# Side-chain replacements in a nanobody against a bacterial monooxygenase

The target is a monooxygenase from Pseudomonadota, possibly a single domain of the full protein. Its binding site spans a helical surface, a loop and neighbouring strands.

Target sequence: MSKKAFYVRHHAKPGKREEVKLIWEKYARAYVEGMKGQIYYVYGFDDTDPDVIIAYQLSDGEATSEDFVKQPWFADYQRETAALLAAPSELRSITPQWIKGDTV

Starting nanobody (VHH): QVQLAESGGGLVQPGGSLRLSCSASGGTISFYGMGWYRQAPGKQRELVASIFMLGSGSTNYADSVKGRFTISRDNVEKRVYLEMNNLKPEDTAVYYCNAKALFTEYWGQGTQVTVSS

Structure prediction before any mutation:
Amino acid sequence: MSKKAFYVRHHAKPGKREEVKLIWEKYARAYVEGMKGQIYYVYGFDDTDPDVIIAYQLSDGEATSEDFVKQPWFADYQRETAALLAAPSELRSITPQWIKGDTV
Amino acid sequence: QVQLAESGGGLVQPGGSLRLSCSASGGTISFYGMGWYRQAPGKQRELVASIFMLGSGSTNYADSVKGRFTISRDNVEKRVYLEMNNLKPEDTAVYYCNAKALFTEYWGQGTQVTVSS
Repeated sequence: MSKKAFYVRHHAKPGKREEVKLIWEKYARAYVEGMKGQIYYVYGFDDTDPDVIIAYQLSDGEATSEDFVKQPWFADYQRETAALLAAPSELRSITPQWIKGDTV
Repeated sequence: QVQLAESGGGLVQPGGSLRLSCSASGGTISFYGMGWYRQAPGKQRELVASIFMLGSGSTNYADSVKGRFTISRDNVEKRVYLEMNNLKPEDTAVYYCNAKALFTEYWGQGTQVTVSS
């Protein structure tokens, strides 16, 4: 009911997808692992487009992307990632209508 | 191809009010933040007000405008508004809309606000 999902899509420069992942691991992974209210988080490579990463997460509504962009490492993460992208990343906020396994 | 369009600027007397509007078009990118900056002649561009476009929509204001300006948002239409009340000559500037995507920023062309007696 108060749950929120977020979708992020990165389009890396040719041959740079692994480096985009390494930058995420360098700055963001520990924060994500420690995030409270997060039900799941998937960071994945697109199987069809070798330059694309998709990350998808579901949260109880207490996790906020506001806290993520306010982290002291965010500016460095932002700068290093932007240098490796071929196009602006997509970010979508999603209000779930149904979640398998959710009894309420 | 994201484009930001500002409107609502103009000439107003001290103590008057204006409402600026900014809309984003082109593309499917969601912004985590939007806001207004201003630049007077010979000065650096400065933050006026910003609003987070996700979650609770927390706001931030420059000290010089607190209590006089109010920022608000429309997440569905990707719009922000700046209600400017009790305007002063020092508020005279070009006002720029700003939108922050995760790894890039977008700027509007600016709209002139002039406060003169």

Residues are numbered sequentially along each chain, not by an antibody scheme. All structures and binding changes here came from computer prediction rather than measurement.

At the start, the binder's CDR1 lay against target Val69, Pro88 and Leu91, and CDR2 met the helix carrying Ser65 and Glu66. In CDR3, binder Leu102 touched target Phe74 and Gln78, while Phe103 sat among target His10, Tyr77, Gln78, Thr81, Ala82, Leu85 and Ser89.

## T28D + Y32D + S56T

We tried T28D + Y32D + S56T, and predicted binding fell sharply, with no reliable pose. Binder Tyr32 had rested on target Val69, Thr28 had grazed Glu90 and Arg92, and Ser56 had no stable partner. Putting a charged aspartate beside a hydrophobic valine may have been costly, but the replacements were not separated.

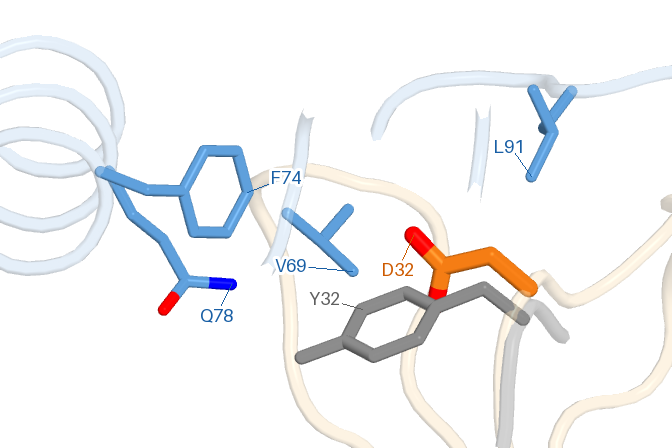
Y32D near target Val69, Phe74, Gln78 and Leu91, with the old side chain gray, the new one orange and target residues blue. These views use one predicted model apiece and draw its polar contacts as dashes; the discussion ignores those that don't recur across predictions.

## F52H + F103V + Y106I

The F52H + F103V + Y106I variant was predicted to bind far worse and could not be placed confidently. Binder Phe52 had covered target Ser65, Glu66 and Val69, while Tyr106 only brushed Pro88. Valine was probably too short to fill Phe103's pocket, though the more polar His52 could also have contributed.

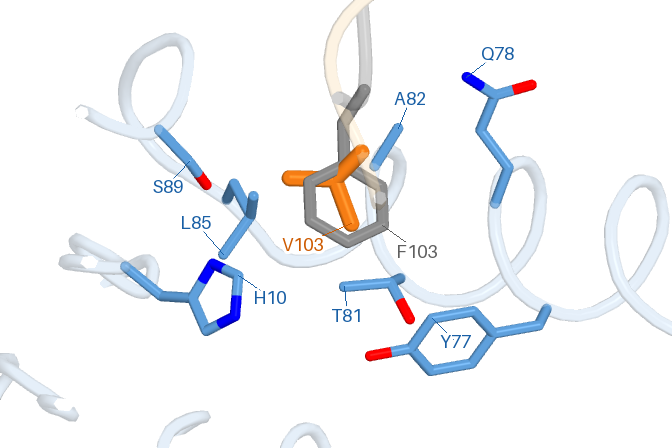
F103V among target His10, Tyr77, Gln78, Thr81 and Leu85.

## I29V + S30Y + Y106W

In our computational screen, I29V + S30Y + Y106W was predicted to strengthen binding, and it became the current lead. Binder residue 29 left target Pro88 to lie against Arg92 and form a backbone-to-backbone hydrogen bond with Leu91. Tyr30 gave up serine's bond to Leu91 and covered Pro88 and Glu90, while Trp106 made firmer contact with Pro88. Aromatic rings stack well on proline, which may explain part of this shared gain.

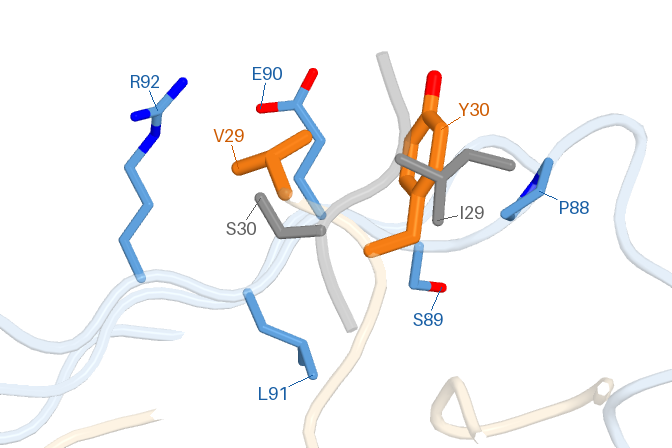
S30Y and I29V beside target Pro88, Glu90, Leu91 and Arg92, with the old binder overlaid on the new pose.

## F52I + G55S + F103Y

With F52I + G55S + F103Y, modelled binding dropped steeply and no convincing pose emerged. Binder Phe52 had lain on target Ser65 and Glu66, and Gly55 had no consistent contact. Tyrosine added a hydroxyl to the ring at 103, perhaps crowding its pocket, although either CDR2 replacement might have been responsible.

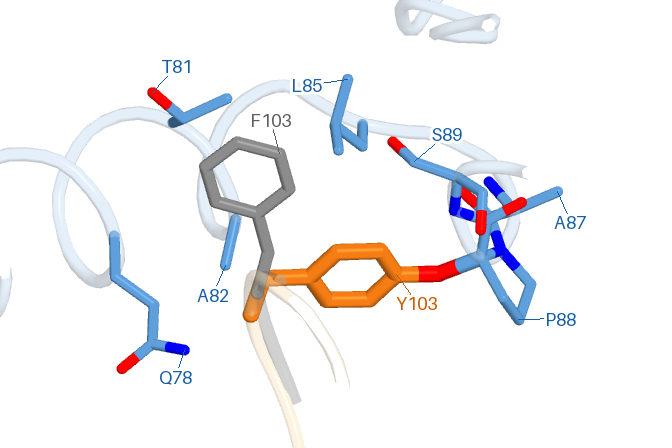
F103Y near target Gln78, Thr81, Ala82 and Leu85.

## V29I + S58N + L102F

The V29I + S58N + L102F variant bound much worse in the prediction, without a trustworthy pose. It altered the binder residues that hydrogen-bonded to target Leu91, Glu66 and Gln78, respectively. Leu102 had also nestled against target Phe74 and Leu91, where a rigid ring may have fitted poorly.

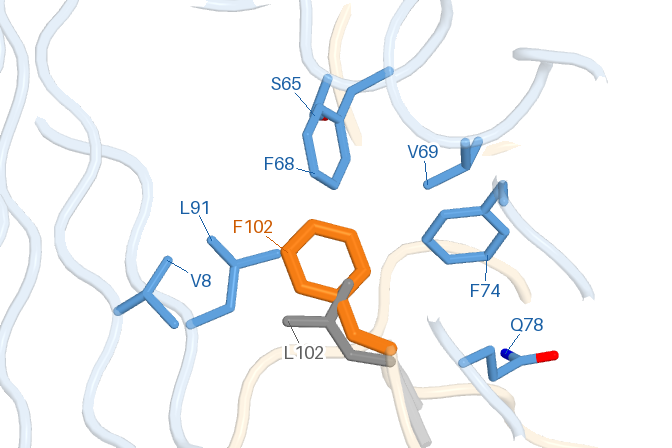
L102F near target Val69, Phe74, Gln78 and Leu91.

## A101G

A101G was predicted to strengthen binding and was carried into the current lead. Binder residue 101 only skimmed target Gln78 before and after, but Val29 gained contact with target Glu90, and Tyr30 with Ser89. Glycine allows more backbone conformations, so the benefit was plausibly indirect, letting the loops settle better.

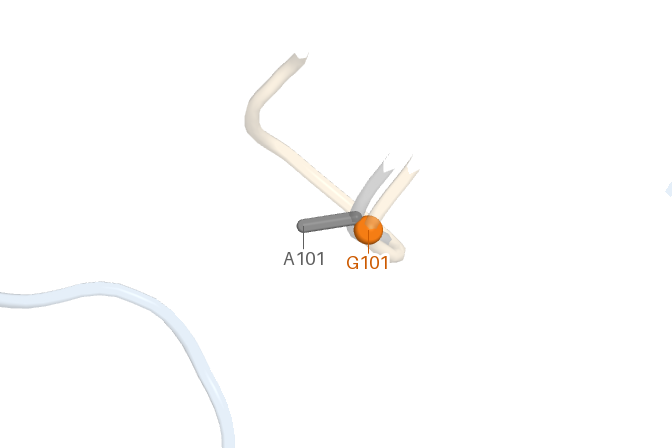
A101G in the binder, with no target residue close enough to draw.

## Y30V + F52L + S58L

We tried Y30V + F52L + S58L, and binding fell heavily, per the model. Binder residue 30 traded target Pro88, Ser89 and Glu90 for Leu91, and Val29 lost both Glu90 and its backbone bond to Leu91. Leu52 reached only target Glu66, and Leu58 could touch that carboxylate but not hydrogen-bond to it. New contacts from binder Tyr32 and Leu54 to the target's helices evidently did not compensate.

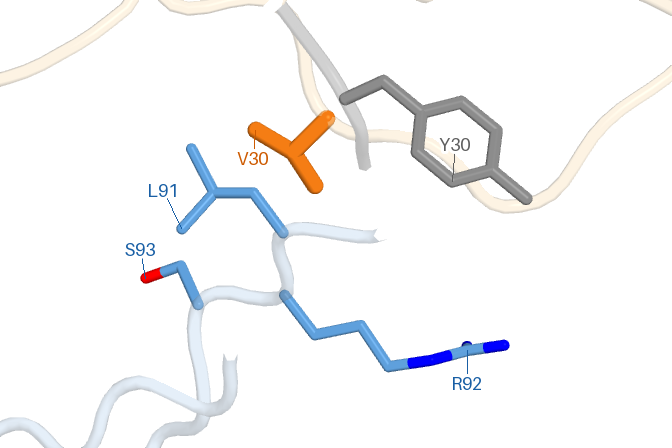
Y30V near target Leu91, Arg92 and Ser93, with the old binder overlaid on the new pose.

## L102T

The L102T variant was predicted to bind far worse, with no dependable pose. Binder Leu102 had packed against target Phe74 and Leu91 while its backbone bonded to Gln78. This lone replacement suggested that a shorter, polar, beta-branched side chain suited that hydrophobic patch badly.

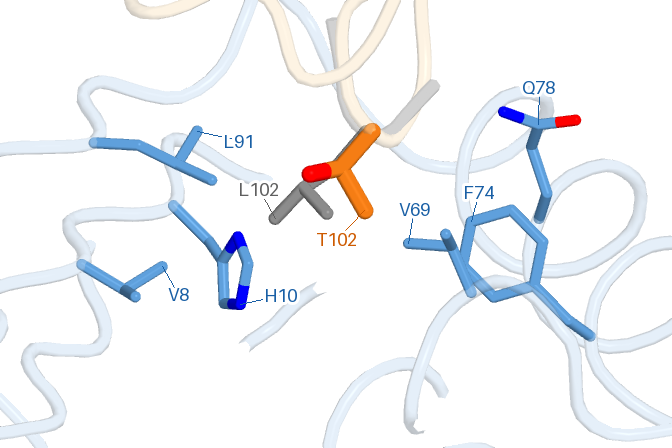
L102T near target Phe74, Gln78 and Leu91.

## F52M + L102M + T104Y

Our screen predicted weaker binding for F52M + L102M + T104Y. Binder Met52 kept target Glu66 but lost Ser65 and Val69. Met102 retained Leu91 and the backbone bond to Gln78, while exchanging Phe74 for His10. Tyr104 gained packing on target Ala87 and Pro88, apparently too little to offset the lost helical contacts.

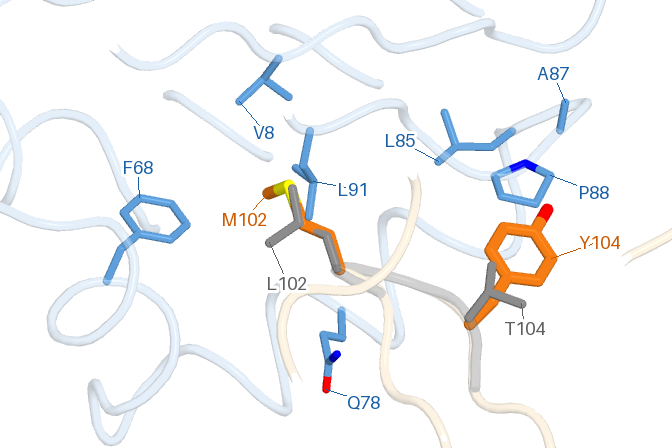
L102M and T104Y near target Gln78, Ala87, Pro88 and Leu91.

## G33S + G57S + T104N

With G33S + G57S + T104N, modelled binding rose, and this design became the current lead. Binder Asn104 sat against target Pro88, which threonine had only grazed, and Leu54 picked up Arg92. Neither new serine held a contact, and binder Tyr30 and Phe52 lost target Ser89 and Val69, respectively. The contacts did not clearly explain the gain, though the serines may have steadied the loops.

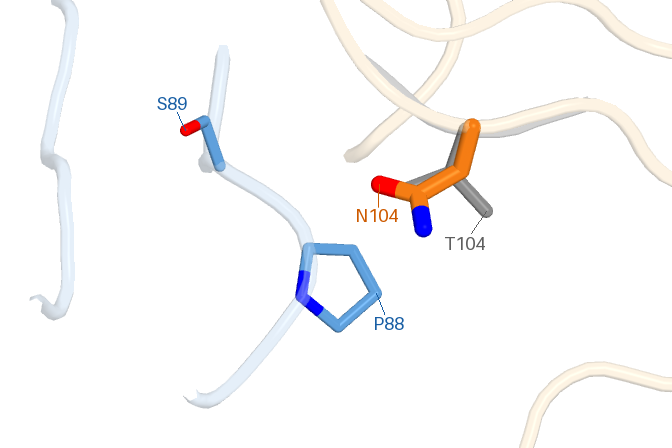
T104N beside target Pro88 and Ser89.

## G55A + F103R + N104G

The G55A + F103R + N104G variant was computed to bind much worse. Binder Arg103 abandoned most of phenylalanine's pocket, instead bonding to target Leu85's backbone and lying on Ala87 and Pro88, as might be expected of a charge that resists burial. Ala55 lost glycine's backbone bond to target Ser93, and Gly104 left Pro88. Binder Phe52 regained Val69 and Gly101 bonded to Gln78, without rescuing the design.

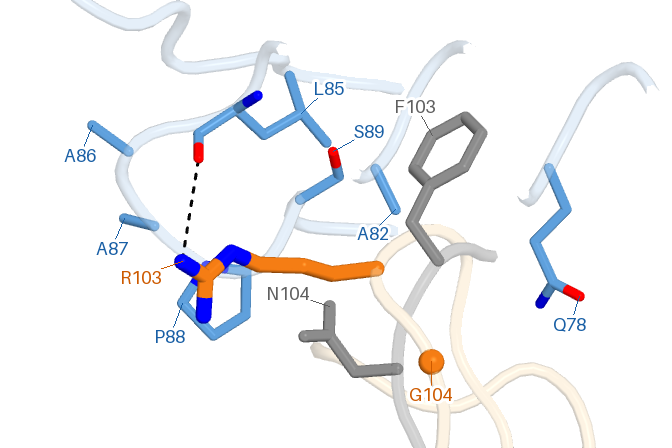
F103R and N104G near target Gln78, Leu85, Ala87 and Pro88.

## Y30G

In our screen, Y30G was predicted to weaken binding. Without its ring, binder residue 30 no longer covered target Pro88 and Glu90. Binder Val29 shifted onto Pro88, losing Glu90 and its backbone bond to Leu91. The greater flexibility of glycine may have loosened the neighbouring backbone too.

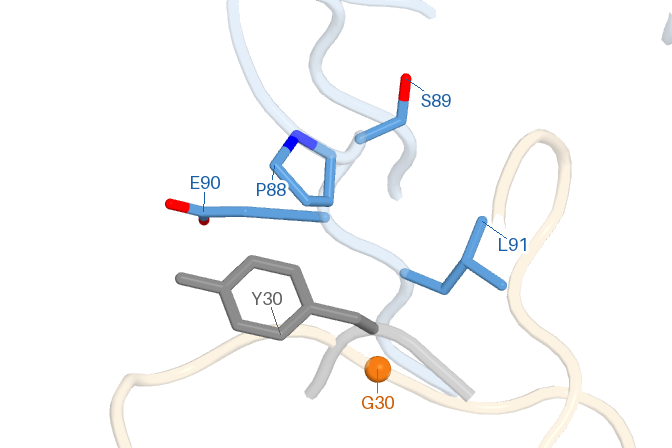
Y30G beside target Pro88, Ser89, Glu90 and Leu91.

## Y32F + G101L + L102G

We tried Y32F + G101L + L102G, and predicted binding collapsed, leaving no credible pose. Binder Tyr32 lost only its hydroxyl near target Val69, but position 101 gained bulk beside Gln78, and position 102 lost the side chain that met Phe74 and Leu91. The CDR3 replacements seemed the likelier causes.

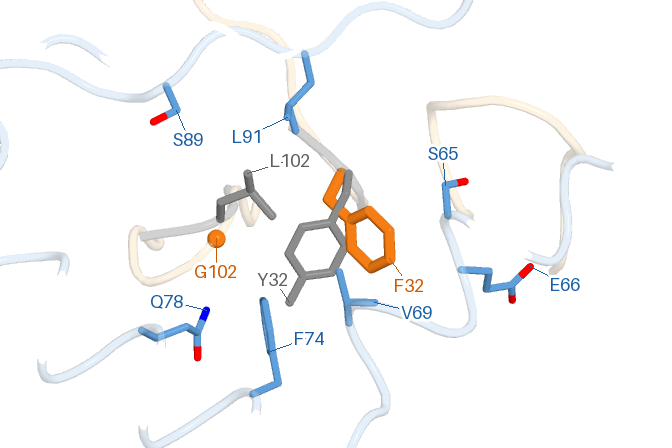
L102G and Y32F near target Val69, Phe74 and Leu91, with the variant overlaid on the earlier design's pose.

## Y32I

The Y32I variant bound worse, according to the model. Binder Ile32 kept tyrosine's contact with target Val69 and even added Leu91, so the contacts did not explain the drop. Tyrosine's flat shape or hydroxyl may have mattered more than extra hydrophobic packing.

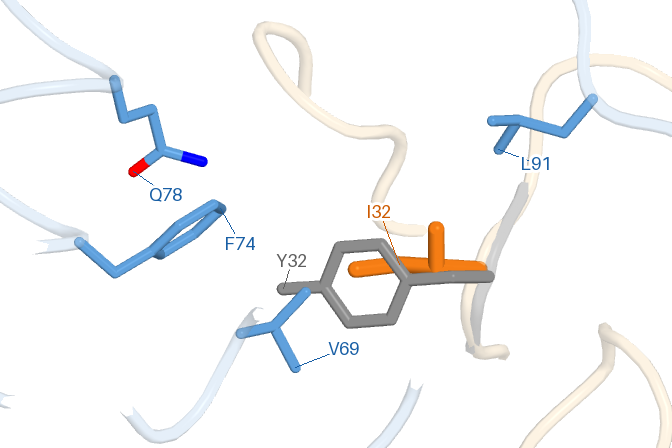
Y32I near target Val69, Phe74 and Leu91.

## V29L + Y30S + Y32F

V29L + Y30S + Y32F was predicted to weaken binding. Binder Leu29 preserved the backbone bond to target Leu91 but lost Glu90 and Arg92. Ser30 swapped the ring's packing for a hydrogen bond to target Ser89's backbone, while Phe32 touched Val69 and Leu91. Reduced coverage of the target's loop and strand was a plausible cause.

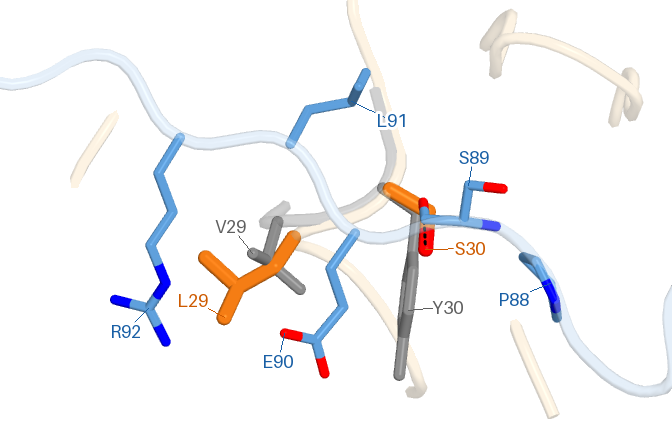
V29L and Y30S near target Pro88, Ser89, Glu90, Leu91 and Arg92.

## Y30L + Y32M + F103M

With Y30L + Y32M + F103M, modelled binding dropped sharply. Binder Leu30 moved to target Leu91, Arg92 and Ser93 and took over Val29's backbone bond, suggesting that CDR1 had slipped along the strand. Met32 added target Ser65 and Leu91, and Met103 kept the pocket contacts except Ala82. Other contacts came and went, but the flexible chains perhaps fitted less precisely than the rings had.

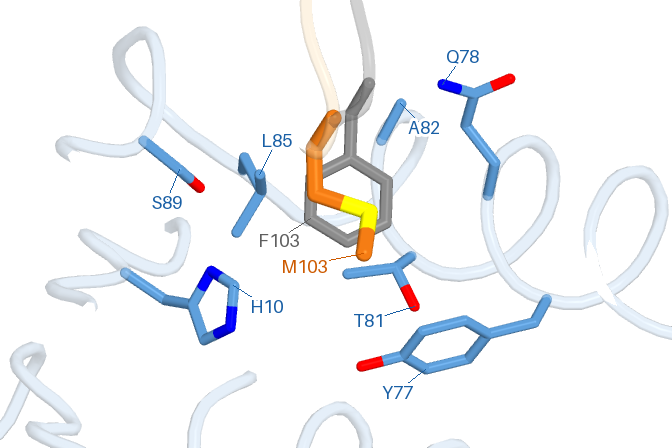
F103M among target His10, Tyr77, Thr81, Ala82 and Leu85.

## Y30S

The Y30S variant was predicted to bind worse. Binder Ser30 touched target Leu91 and hydrogen-bonded to its backbone, as in the starting design, but gave up Pro88 and Glu90. Together with Y30G, this suggested that the ring's broad packing was worth more than a small polar contact.

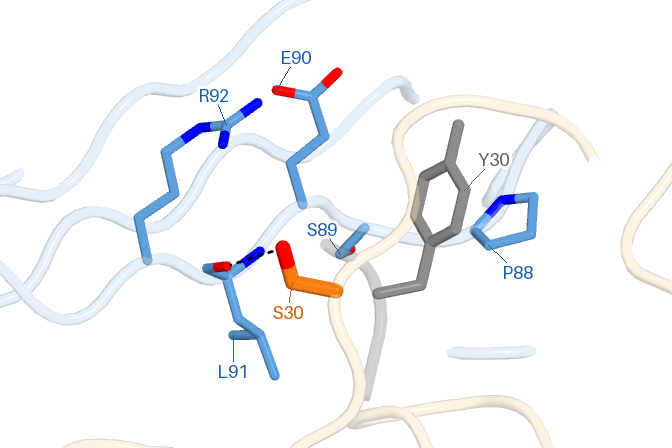
Y30S beside target Pro88, Glu90 and Leu91.

## F52P + G101L + L102I

Our screen predicted far weaker binding for F52P + G101L + L102I and found no reliable pose. Binder Phe52 had rested on target Glu66, Gly101 had brushed Gln78, and Leu102 had met Phe74 and Leu91. Proline could have distorted CDR2, while bulk at 101 and beta-branching at 102 could have disturbed CDR3.

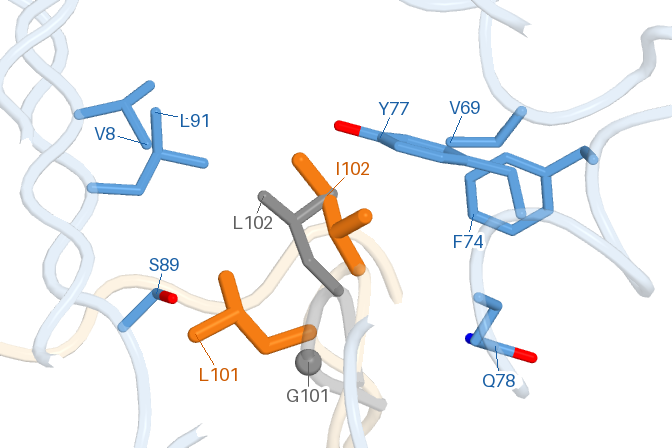
L102I and G101L near target Phe74, Gln78 and Leu91.

## The resulting design and what the target favors

The best design carried I29V + S30Y + G33S + G57S + A101G + T104N + Y106W. It was predicted to bind far better than the start, with a confidently modelled interface.

Final sequence: QVQLAESGGGLVQPGGSLRLSCSASGGTVYFYSMGWYRQAPGKQRELVASIFMLGSSSTNYADSVKGRFTISRDNVEKRVYLEMNNLKPEDTAVYYCNAKGLFNEWWGQGTQVTVSS

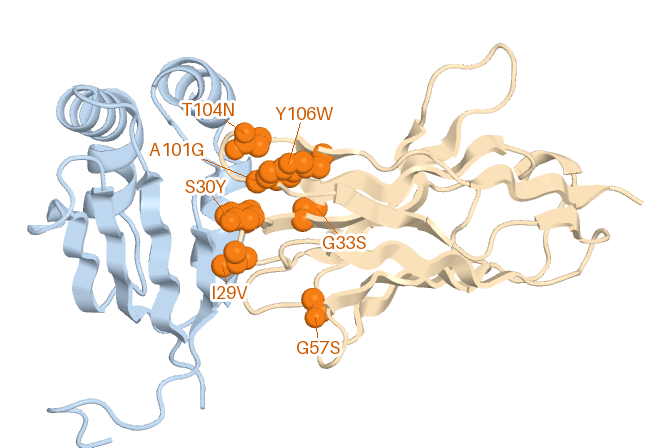
The whole final complex, with the target pale blue, the binder pale orange and side chains that differ from the start as orange spheres.

The predictions favored a hydrophobic CDR3 anchor, with binder Leu102 against target Phe74 and Leu91, and Phe103 in the pocket around Tyr77, Thr81 and Leu85. Flexible glycine was preferred to alanine at binder position 101. Every design that replaced Phe103 or Phe52 fared worse, though always alongside other replacements.

In CDR1, the predictions favored Val29 pairing its backbone with target Leu91, the Tyr30 ring over Pro88 and Glu90, and Tyr32 on Val69. Binder Asn104 and Trp106 also covered Pro88, although neither was tested alone. In CDR2, Phe52 lay on target Glu66, which accepted hydrogen bonds from the small hydroxyl side chains of Ser56 and Ser58. Binder Leu54 rested on target Leu91 and Arg92, and Gly55's backbone bonded to Ser93.

The clearest things to avoid were a short polar residue at binder position 102, a small one at 30, and isoleucine at 32. Combined replacements also argued against charge at 32 or 103 and bulk at 101. Additional contacts alone did not reliably improve predicted binding.